The target is a putative acetyltransferase from Bacillota.

Target sequence: MLELRKITEENFHECLALDSGLDQKEFVDSVTYSLAEAWLYGDNFQPRAIYQDSQLVGFASFYVGEEHYQIINFLIDKEFHGQGVGIKAAQLCIHYLKNQYGATQISNPVHQNHQLAKYFWKKLGFQESSVIEEDYIFMRLNI

Starting minibinder sequence: DEDFDAEEYLRNLSDEKLDKIVKFLKENGMNRQREEVKEAAETGEVTEDMRKLAEAIHALAKRGPRRLRQ

Folding the sequences together gives this model.
């Protein structure tokens, strides 16, 4: 069973060690970057650890503003790739925003050259938008 | 980054940034990390975790806050 947990003093070090793999490091922000972002820019950023039972398997960071919801970072540790964990974890993140905040649209910035991530999020119902900031295209899901 | 000096960066961190970091850590019960950040800012003695965070903070400073438009 997958669940989202807060970053705590006990899991902090293990979260920093999560490794998205060589293929994805070029395009996916590190856990460290997301934690620094939350630390500097405030309460609307929500870093979360992703657990499968008692096993840390990934990380997600959310932005929750007034009627503005994003999955701003998402990664599964390379040791858990190819096991269906990524799709289930992404569904967990979507359900979190829907159930906790009543989100009807979720945005997900994806590096424009990260074709595997575009394919991944399209399978979950996200569609590319016309909004690009720096090298990232915003993908959106209406729910 | 081989040219980046985490110890110098954290020791010279602005009071505003330090206060934001300490506030977040306090509010989330991350007391060990709060003390590590304070020690790095006061003395420049950094743990490996704080070194990684210093690099990330520096990268964020160059990039700026995300545009959260939509």
């Amino acid at each position: 069973m997958l669940e989202l947990r807060k970053i705590t003093e006990e899991n902090f070090h293990e979260c920093l060690a999560l490794d998205s793999g060589l293929d994805q490091k070029e395009f996916v922000d590190s856990v460290t970057y997301s934690l620094a972002e939350a630390w500097l820019y405030g309460d609307n950023f929500q870093p979360r650890a992703i657990y499968q039972d008692s096993q840390l398997v990934g990380f997600a960071s959310f932005y929750v503003g007034e009627e503005h919801y994003q999955i701003i970072n998402f990664l599964i540790d390379k040791e858990f790739h190819g096991q269906g964990v990524g799709i289930k974890a992404a569904q967990l993140c979507i359900h979190y925003l829907k159930n906790q905040y009543g989100a009807t649209q979720i945005s997900n910035p994806v590096h424009q050259n990260h074709q595997l991530a575009k394919y991944f999020w399209k399978k979950l119902g996200f569609q590319e938008s016309s909004v690009i900031e720096e090298d990232y295209i915003f993908m959106r899901l209406n729910i | 980054d081989e040219d980046f000096d985490a110890e110098e960066y954290l020791r010279n961190l602005s009071d505003e940034k330090l206060d934001k970091i300490v506030k977040f850590l306090k509010e989330n019960g991350m007391n060990r990390q709060r003390e590590e950040v304070k020690e790095a800012a006061e003395t420049g003695e950094v743990t490996e975790d704080m070194r990684k965070l210093a690099e990330a903070i520096h990268a964020l400073a160059k990039r700026g806050p995300r545009r959260l438009r939509q």

All structures and binding effects here are computed estimates, untested by experiment.

In which direction does Ile21→Leu/Leu25→Ile/Met30→Ser/Leu60→Gln shift the starting binder's predicted affinity?

Result: Downward; affinity likely drops sharply. The binder's Lys17, Lys20 and residue 21, all in helix 2, lose touch with target Leu40. In the following loop, Ser30 gives up methionine's packing on target Thr8 and Phe12. Gln60 adds hydrogen bonds and Ile25 reaches the target's Glu9 and Phe12, but these apparently cannot offset the lost nonpolar contact. The starting design remains the incumbent, the best design so far and the basis of the next variant.

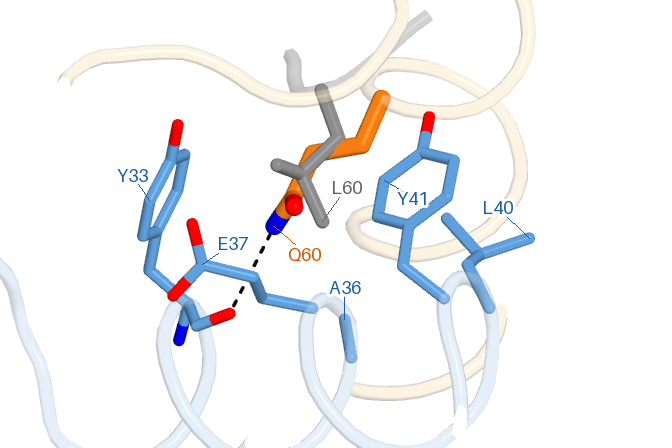
Leu60→Gln beside target Tyr33, Ala36, Glu37, Leu40 and Tyr41, with the old side chain gray, the new one orange and target residues blue. Each close-up shows one of several predicted models, with close polar atoms joined by dashes; the discussion ignores those that don't recur across predictions.

Does the Lys52→Ile variant bind more tightly than the incumbent?

Result: No, it is predicted to bind far less tightly. Lys52, in binder helix 4, only grazes target Leu16 and Thr32, yet with isoleucine the binder cannot be placed reliably. So little contact does not explain the loss. A flexible, charged side chain may suit this edge of the interface better than a branched hydrocarbon.

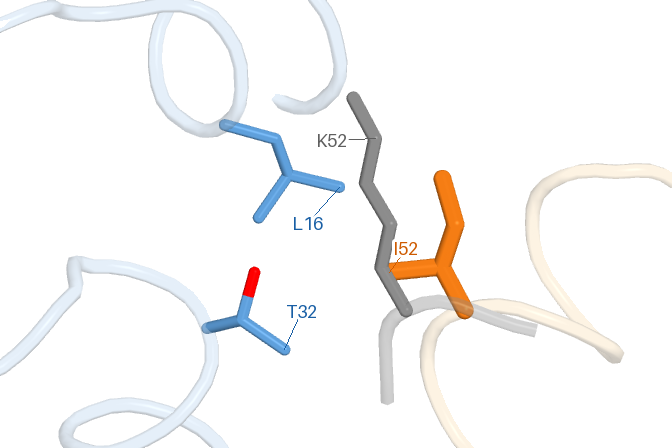
Lys52→Ile near target Leu16 and Thr32.

How does Arg32→Leu/Leu53→Tyr/Arg66→Lys/Leu68→Phe rate: helps, hurts or neutral?

Result: It hurts predicted binding badly, leaving no trustworthy model of the complex. In the incumbent, Arg32 hydrogen-bonds to target Glu9, Leu53 packs against target Phe12, Thr32 and Trp39, and Arg66 forms salt bridges with target Asp29 and Glu37. Leu68 rests on target Tyr63. A bulky tyrosine might crowd the site around position 53, but any of the four mutations could be responsible.

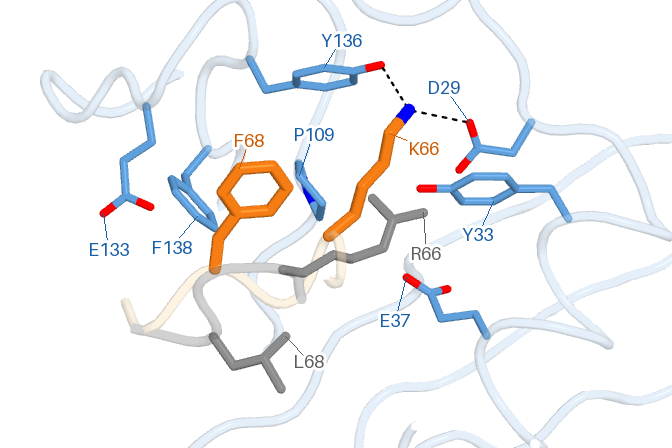
Leu68→Phe and Arg66→Lys with target Asp29, Tyr33, Glu37, Pro109, Glu133, Tyr136 and Phe138.

Does Lys17→Ala/Phe24→Tyr/Gln33→His/Arg67→Ala make the binder stickier to the target?

Result: Yes, stickier in the model, and this variant becomes the incumbent. His33, in binder helix 3, keeps glutamine's packing on target Glu9 and Phe12 and also reaches Trp39, plausibly because its flat ring suits aromatic neighbors. Tyr24 preserves phenylalanine's contacts with target Ala38 and Trp39. The two alanines largely give up contacts with target Leu40 and Glu133, which seem dispensable at these positions. The gain belongs to the four mutations together.

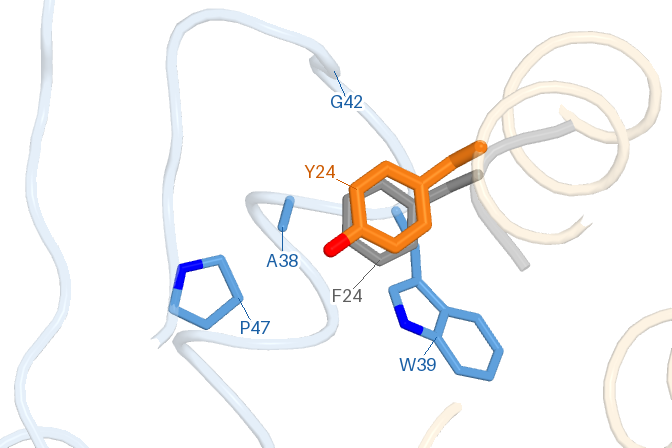
Phe24→Tyr beside target Ala38, Trp39, Gly42 and Pro47.

Which way does Ile21→Val/Leu68→Lys/Arg69→Leu/Gln70→Arg move affinity?

Result: Downward; a large drop is expected. The binder's tail gains contacts, with Arg70 forming a salt bridge to target Glu133 and Leu69 packing on target His68. However, the shorter Val21 no longer reaches target Leu40, and binder Met50 and Leu53 lose target Trp39 and Thr32, respectively. Packing by the helices may matter more than additions at the tail. The incumbent stays.

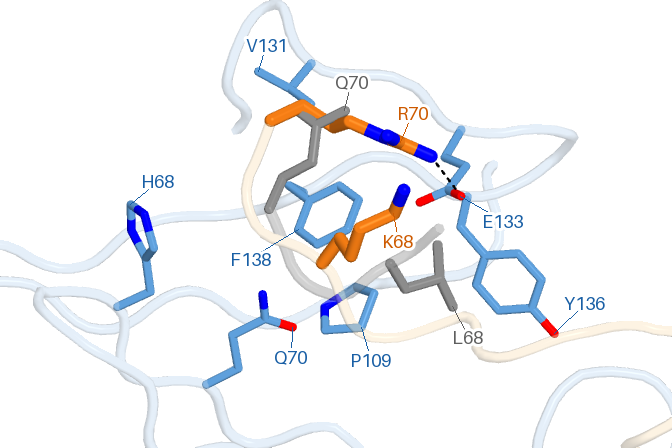
Gln70→Arg and Leu68→Lys with target His68, Gln70, Pro109, Val131, Glu133, Tyr136 and Phe138.

Is the His33→Arg/Ile57→Leu/Ala59→Gln/Arg66→Ile variant a tighter binder than the incumbent?

Result: No, the prediction is far weaker binding, with no dependable binding position. The mutations remove the His33 ring from beside target Phe12 and Trp39, reshape the side chain that packs on target Ala36 and Leu40, and eliminate Arg66's salt bridge to target Asp29. Ala59 hardly meets target Tyr33 to begin with. The cause cannot be narrowed to one mutation.

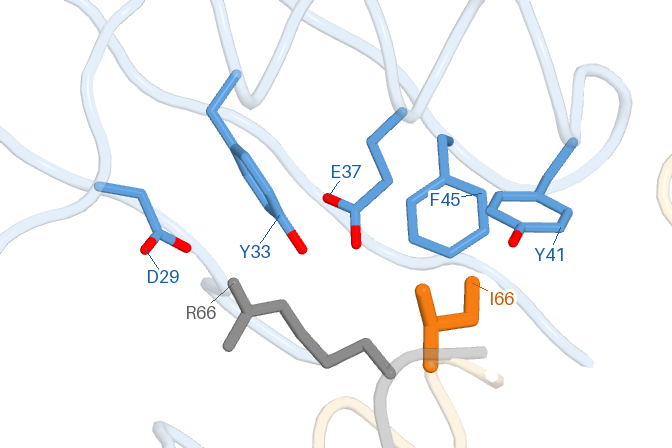
Arg66→Ile near target Asp29, Tyr33, Glu37, Tyr41 and Phe45.

Is Leu53→Met helpful, harmful or neutral?

Result: Helpful to predicted binding, so Met53 is carried forward. From the middle of binder helix 4, leucine packs on target Thr32, Leu35, Ala36 and Trp39. Methionine keeps all of these and adds Phe12. Its longer, unbranched side chain probably bends to fit this largely nonpolar pocket, and sulfur interacts well with aromatic rings.

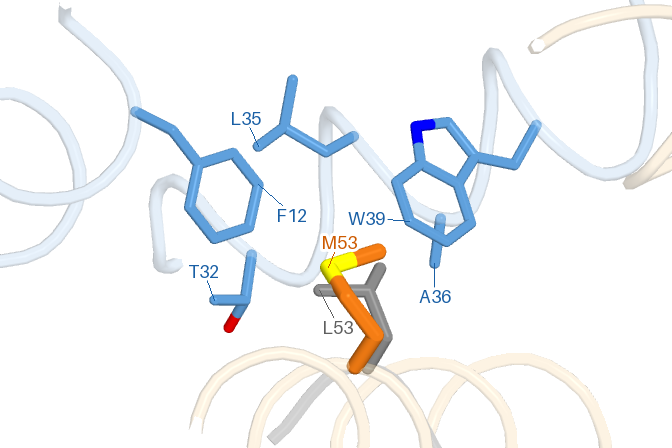
Leu53→Met among target Phe12, Thr32, Leu35, Ala36 and Trp39.

Is the binder stickier with Lys20→Arg/Tyr24→Phe/Glu27→Asp/His33→Leu?

Result: No, it is modeled as less sticky, and the incumbent stands. Several changes look attractive: Arg20 hydrogen-bonds to the backbone of target Leu40, Phe24 adds target Pro47, and Asp27 no longer presses a negative charge close to target Asp43. Against that, Leu33 loses histidine's packing on target Glu9, and binder Lys52 leaves target Leu16. Undoing two mutations from an earlier improvement may be the cost, though the contacts do not settle it.

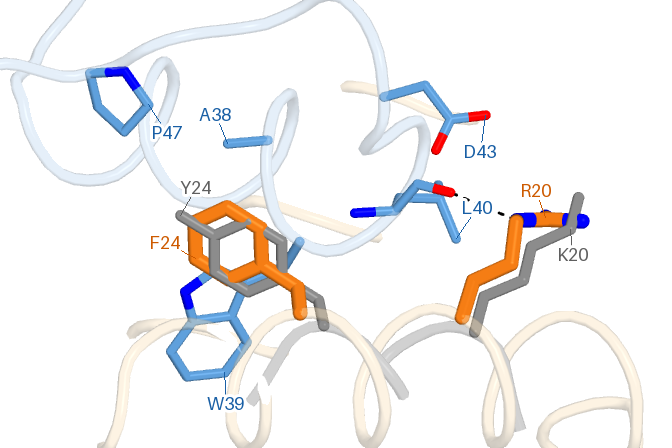
Tyr24→Phe and Lys20→Arg with target Ala38, Trp39, Leu40, Asp43 and Pro47.

In which direction does Arg66→Val shift affinity?

Result: Neither direction; affinity is likely about unchanged. Arg66, in the binder's tail, makes a salt bridge with target Asp29 and a hydrogen bond with target Tyr136. Valine makes neither and packs on target Pro109 instead. The salt bridge may be worth little, as is common where water competes for the charges. Without a gain, the incumbent keeps arginine.

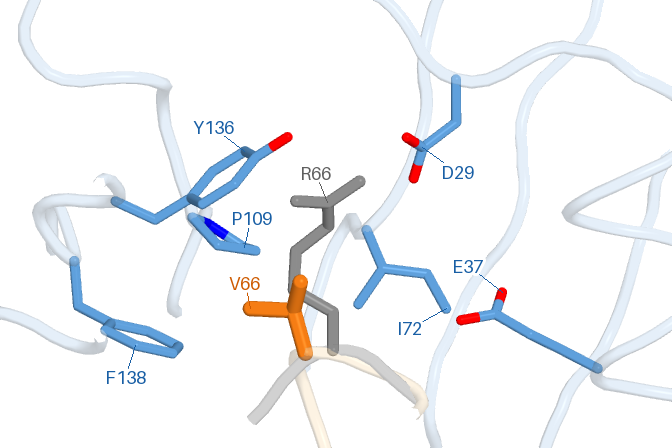
Arg66→Val with target Asp29, Glu37, Ile72, Pro109, Tyr136 and Phe138.

Does the Arg63→His variant grip the target more tightly than the incumbent?

Result: No, about as tightly by prediction. At the end of binder helix 4, Arg63 pairs with target Asp29 and lies against target Tyr33, whereas histidine makes no lasting contact. Arg66 is still available to pair with Asp29, which may explain why the loss is tolerated. Arg63 is retained.

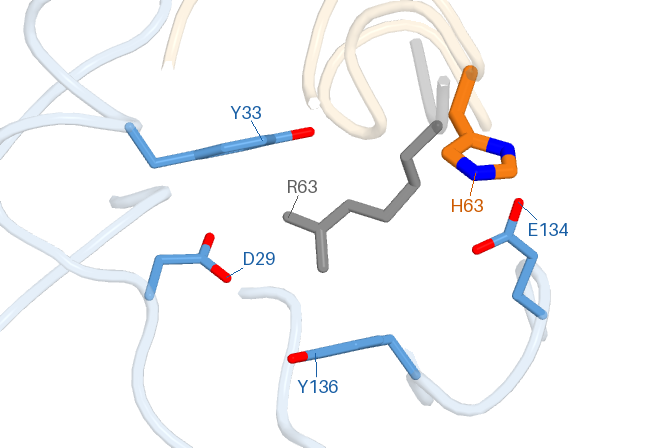
Arg63→His near target Asp29, Tyr33, Glu134 and Tyr136.

How should Lys52→Leu be rated?

Result: It hurts, with a large fall in computed binding. Lys52 now packs on target Leu16, while leucine only brushes Leu16 and Thr32, and nearby binder Asp49 loses its packing on target His13. Both isoleucine and leucine have now fared badly here as single mutations. Lysine's long stem may supply the packing while its charge stays in water and complements an acidic target.

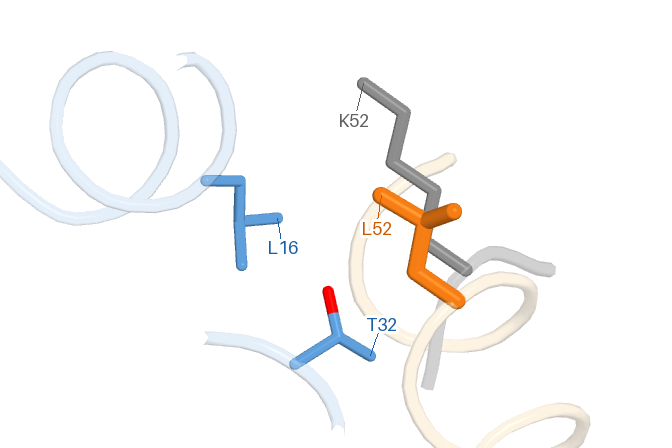
Lys52→Leu near target Leu16 and Thr32.

Does Glu27→Arg/Asn28→Tyr/His33→Met/Asp49→Glu make a stickier binder?

Result: No, it is predicted to be much less sticky. Arg27 turns the repulsion with target Asp43 into a salt bridge, and Tyr28 adds a hydrogen bond to the same residue. But Met33 loses histidine's contacts with target Glu9, and both Glu49 and the unmutated Met53 lose target Phe12. Binder Met50 also leaves target Trp39. Better charge pairing at the rim seems unable to make up for a disturbed center.

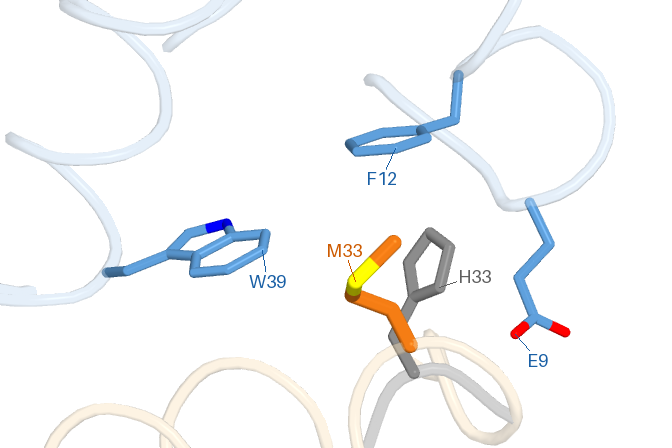
His33→Met beside target Glu9, Phe12 and Trp39.

Where does Ala17→Val/Glu27→Asp/Ala67→Pro/Leu68→Tyr take affinity: up, down or neither?

Result: Neither; affinity likely stays much the same, and the incumbent is kept. Val17, like alanine, scarcely reaches target Leu40, and Asp27 withdraws from target Asp43. In the tail, Pro67 loses alanine's packing on target Glu133 and Phe138, while Tyr68 trades target Phe45 and Tyr63 for Ile72. These peripheral changes are either individually minor or cancel out.

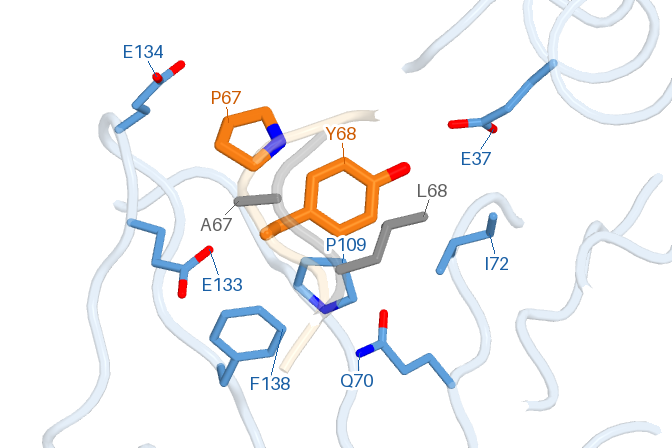
Leu68→Tyr and Ala67→Pro, with the old binder overlaid on the new pose, near target Glu37, Gln70, Ile72, Pro109, Glu133, Glu134 and Phe138.

Does the Lys20→Glu variant bind more tightly than the incumbent?

Result: No, far less tightly according to the prediction, which finds no convincing arrangement of the pair. Lys20 has only glancing contact with target Trp39 and Leu40, so lost packing is an unlikely explanation. Reversing the charge may repel an already acidic target or upset interactions within binder helix 2.

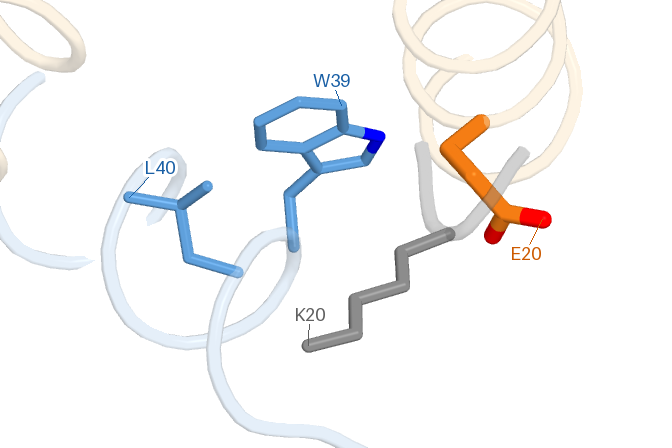
Lys20→Glu near target Trp39 and Leu40.

Does Met30→His help, hurt or make no difference?

Result: It hurts predicted binding severely, and again the binder's placement is uncertain. Met30 sits in the loop between binder helices 2 and 3 and packs against target Glu9. Histidine is more polar and may be costly to shield from water here. That would fit the earlier Ser30 variant, although it carried other mutations too.

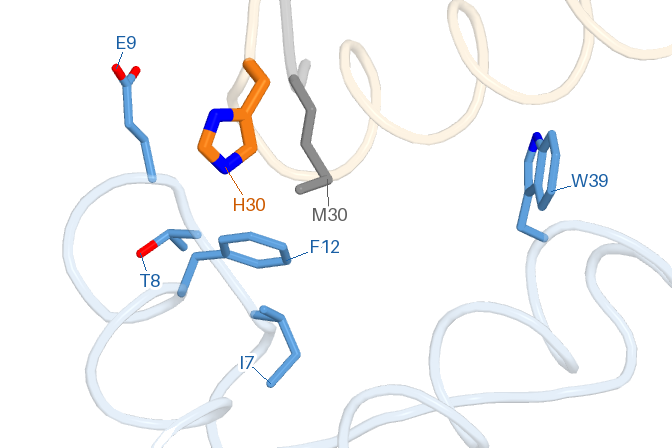
Met30→His with target Ile7, Thr8, Glu9, Phe12 and Trp39.

Is the binder any stickier with Arg69→Gln?

Result: No, it is expected to be about equally sticky. Arg69 only skims the target's His68 and Gln70, and glutamine skims just the latter. With so little contact, the charge at this tail position appears unimportant. The incumbent is unchanged.

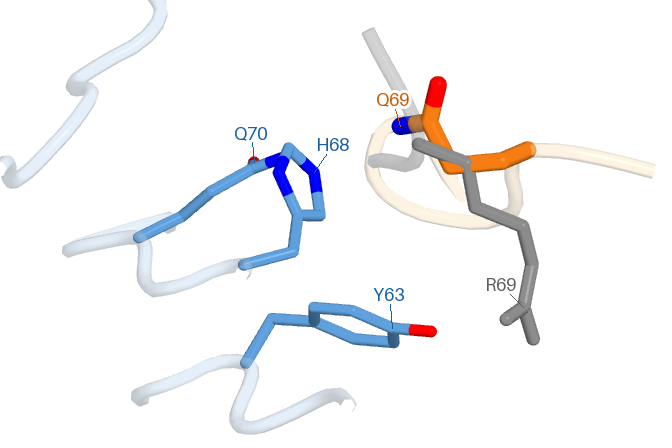
Arg69→Gln near target Tyr63, His68 and Gln70.

Which way does Met30→Phe/Asn31→Glu/Ala56→Gly/Ala59→Glu shift affinity?

Result: Upward; affinity likely rises, making this the new incumbent. Phe30 extends methionine's contact with target Glu9 to Ile7 and Thr8, consistent with a preference for a large nonpolar side chain there. Glu31 keeps the backbone hydrogen bond to Glu9, which needs no particular side chain. Gly56 loosens contact with target Thr32, Glu59 still packs on target Tyr33, and binder Leu60 gains target Leu40. Phe30 is a plausible contributor, but it is never tried alone.

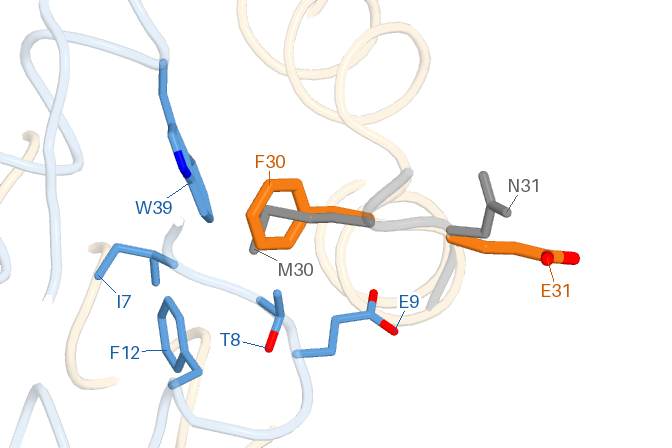
Met30→Phe and Asn31→Glu with target Ile7, Thr8, Glu9, Phe12 and Trp39.

Does the Arg66→Leu variant hold the target more tightly than the incumbent?

Result: No, modeled binding is about as tight, so arginine stays. Leucine gives up the salt bridge to target Asp29 but still packs on target Pro109 and Tyr136 and adds Glu133 and Glu134. Binder Arg63 meanwhile gains hydrogen bonds to target Tyr33 and Tyr136. As with valine, nonpolar packing seems an adequate substitute for the charge.

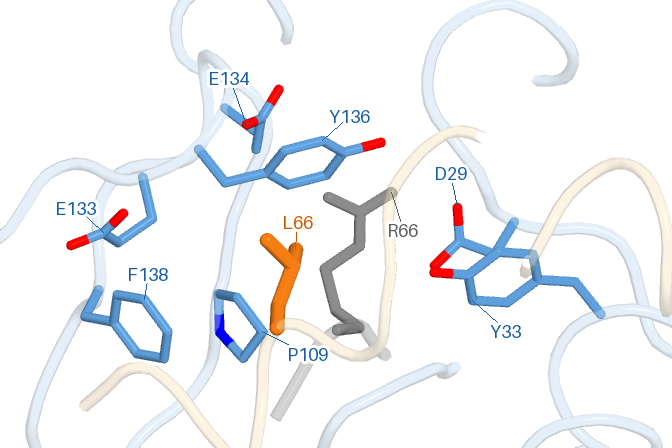
Arg66→Leu with target Asp29, Tyr33, Pro109, Glu133, Glu134, Tyr136 and Phe138.

Is Leu68→Trp helpful, harmful or neutral?

Result: Neutral in the prediction, and it is not adopted. Tryptophan keeps leucine's packing on target Val131, Glu133 and Phe138 and adds target His68. However, binder Ala67 and Arg69 lose target Ile72 and Tyr41, respectively. The tail seems to rearrange around the larger ring with no net benefit.

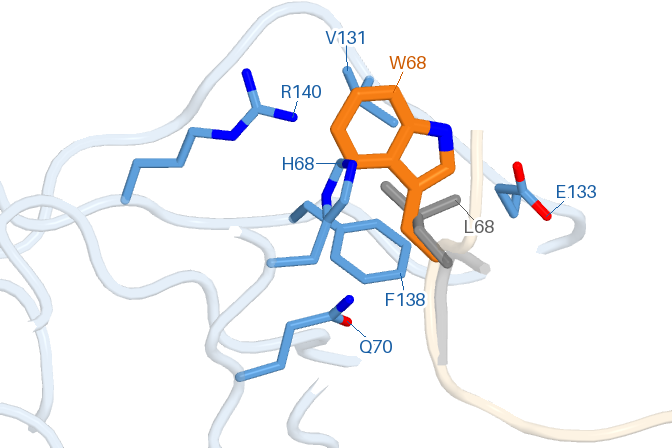
Leu68→Trp with target His68, Gln70, Val131, Glu133, Phe138 and Arg140.

The best design overall carries Lys17→Ala/Phe24→Tyr/Met30→Phe/Asn31→Glu/Gln33→His/Leu53→Met/Ala56→Gly/Ala59→Glu/Arg67→Ala. It is predicted to bind far better than the starting design, with a confidently modeled interface.

Final sequence: DEDFDAEEYLRNLSDEALDKIVKYLKENGFERHREEVKEAAETGEVTEDMRKMAEGIHELAKRGPRALRQ

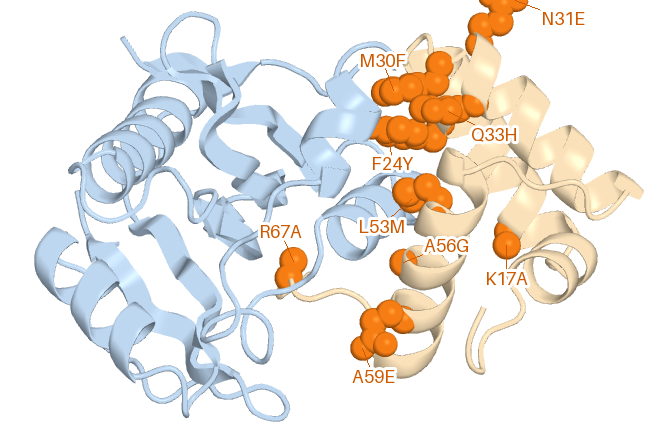
The final complex, with the target pale blue, the binder pale orange and side chains that differ from the start shown as orange spheres.

The predictions favor a binder that covers the target's helical patch around Phe12, Ala36, Trp39 and Leu40 with well-fitted nonpolar side chains. Flexible methionine at binder position 53 has the clearest support, as the only single mutation to improve predicted binding. Ile21, Leu25, Met50, Ile57, Leu60 and an aromatic ring at 24 complete that surface. Around target Glu9, the models favor backbone hydrogen bonds from binder residues 31 to 33, flanked by a large nonpolar residue at 30 and histidine at 33, though the evidence for Phe30 and His33 comes from combined mutations.

The predictions also favor keeping lysine at binder positions 20 and 52, despite their modest contacts. They argue against a negative charge at 20, branched hydrocarbons at 52 and polar residues at 30. Position 63 and the tail tolerate several substitutions without gain, and extra salt bridges at the edges appear not to repay lost packing at the center.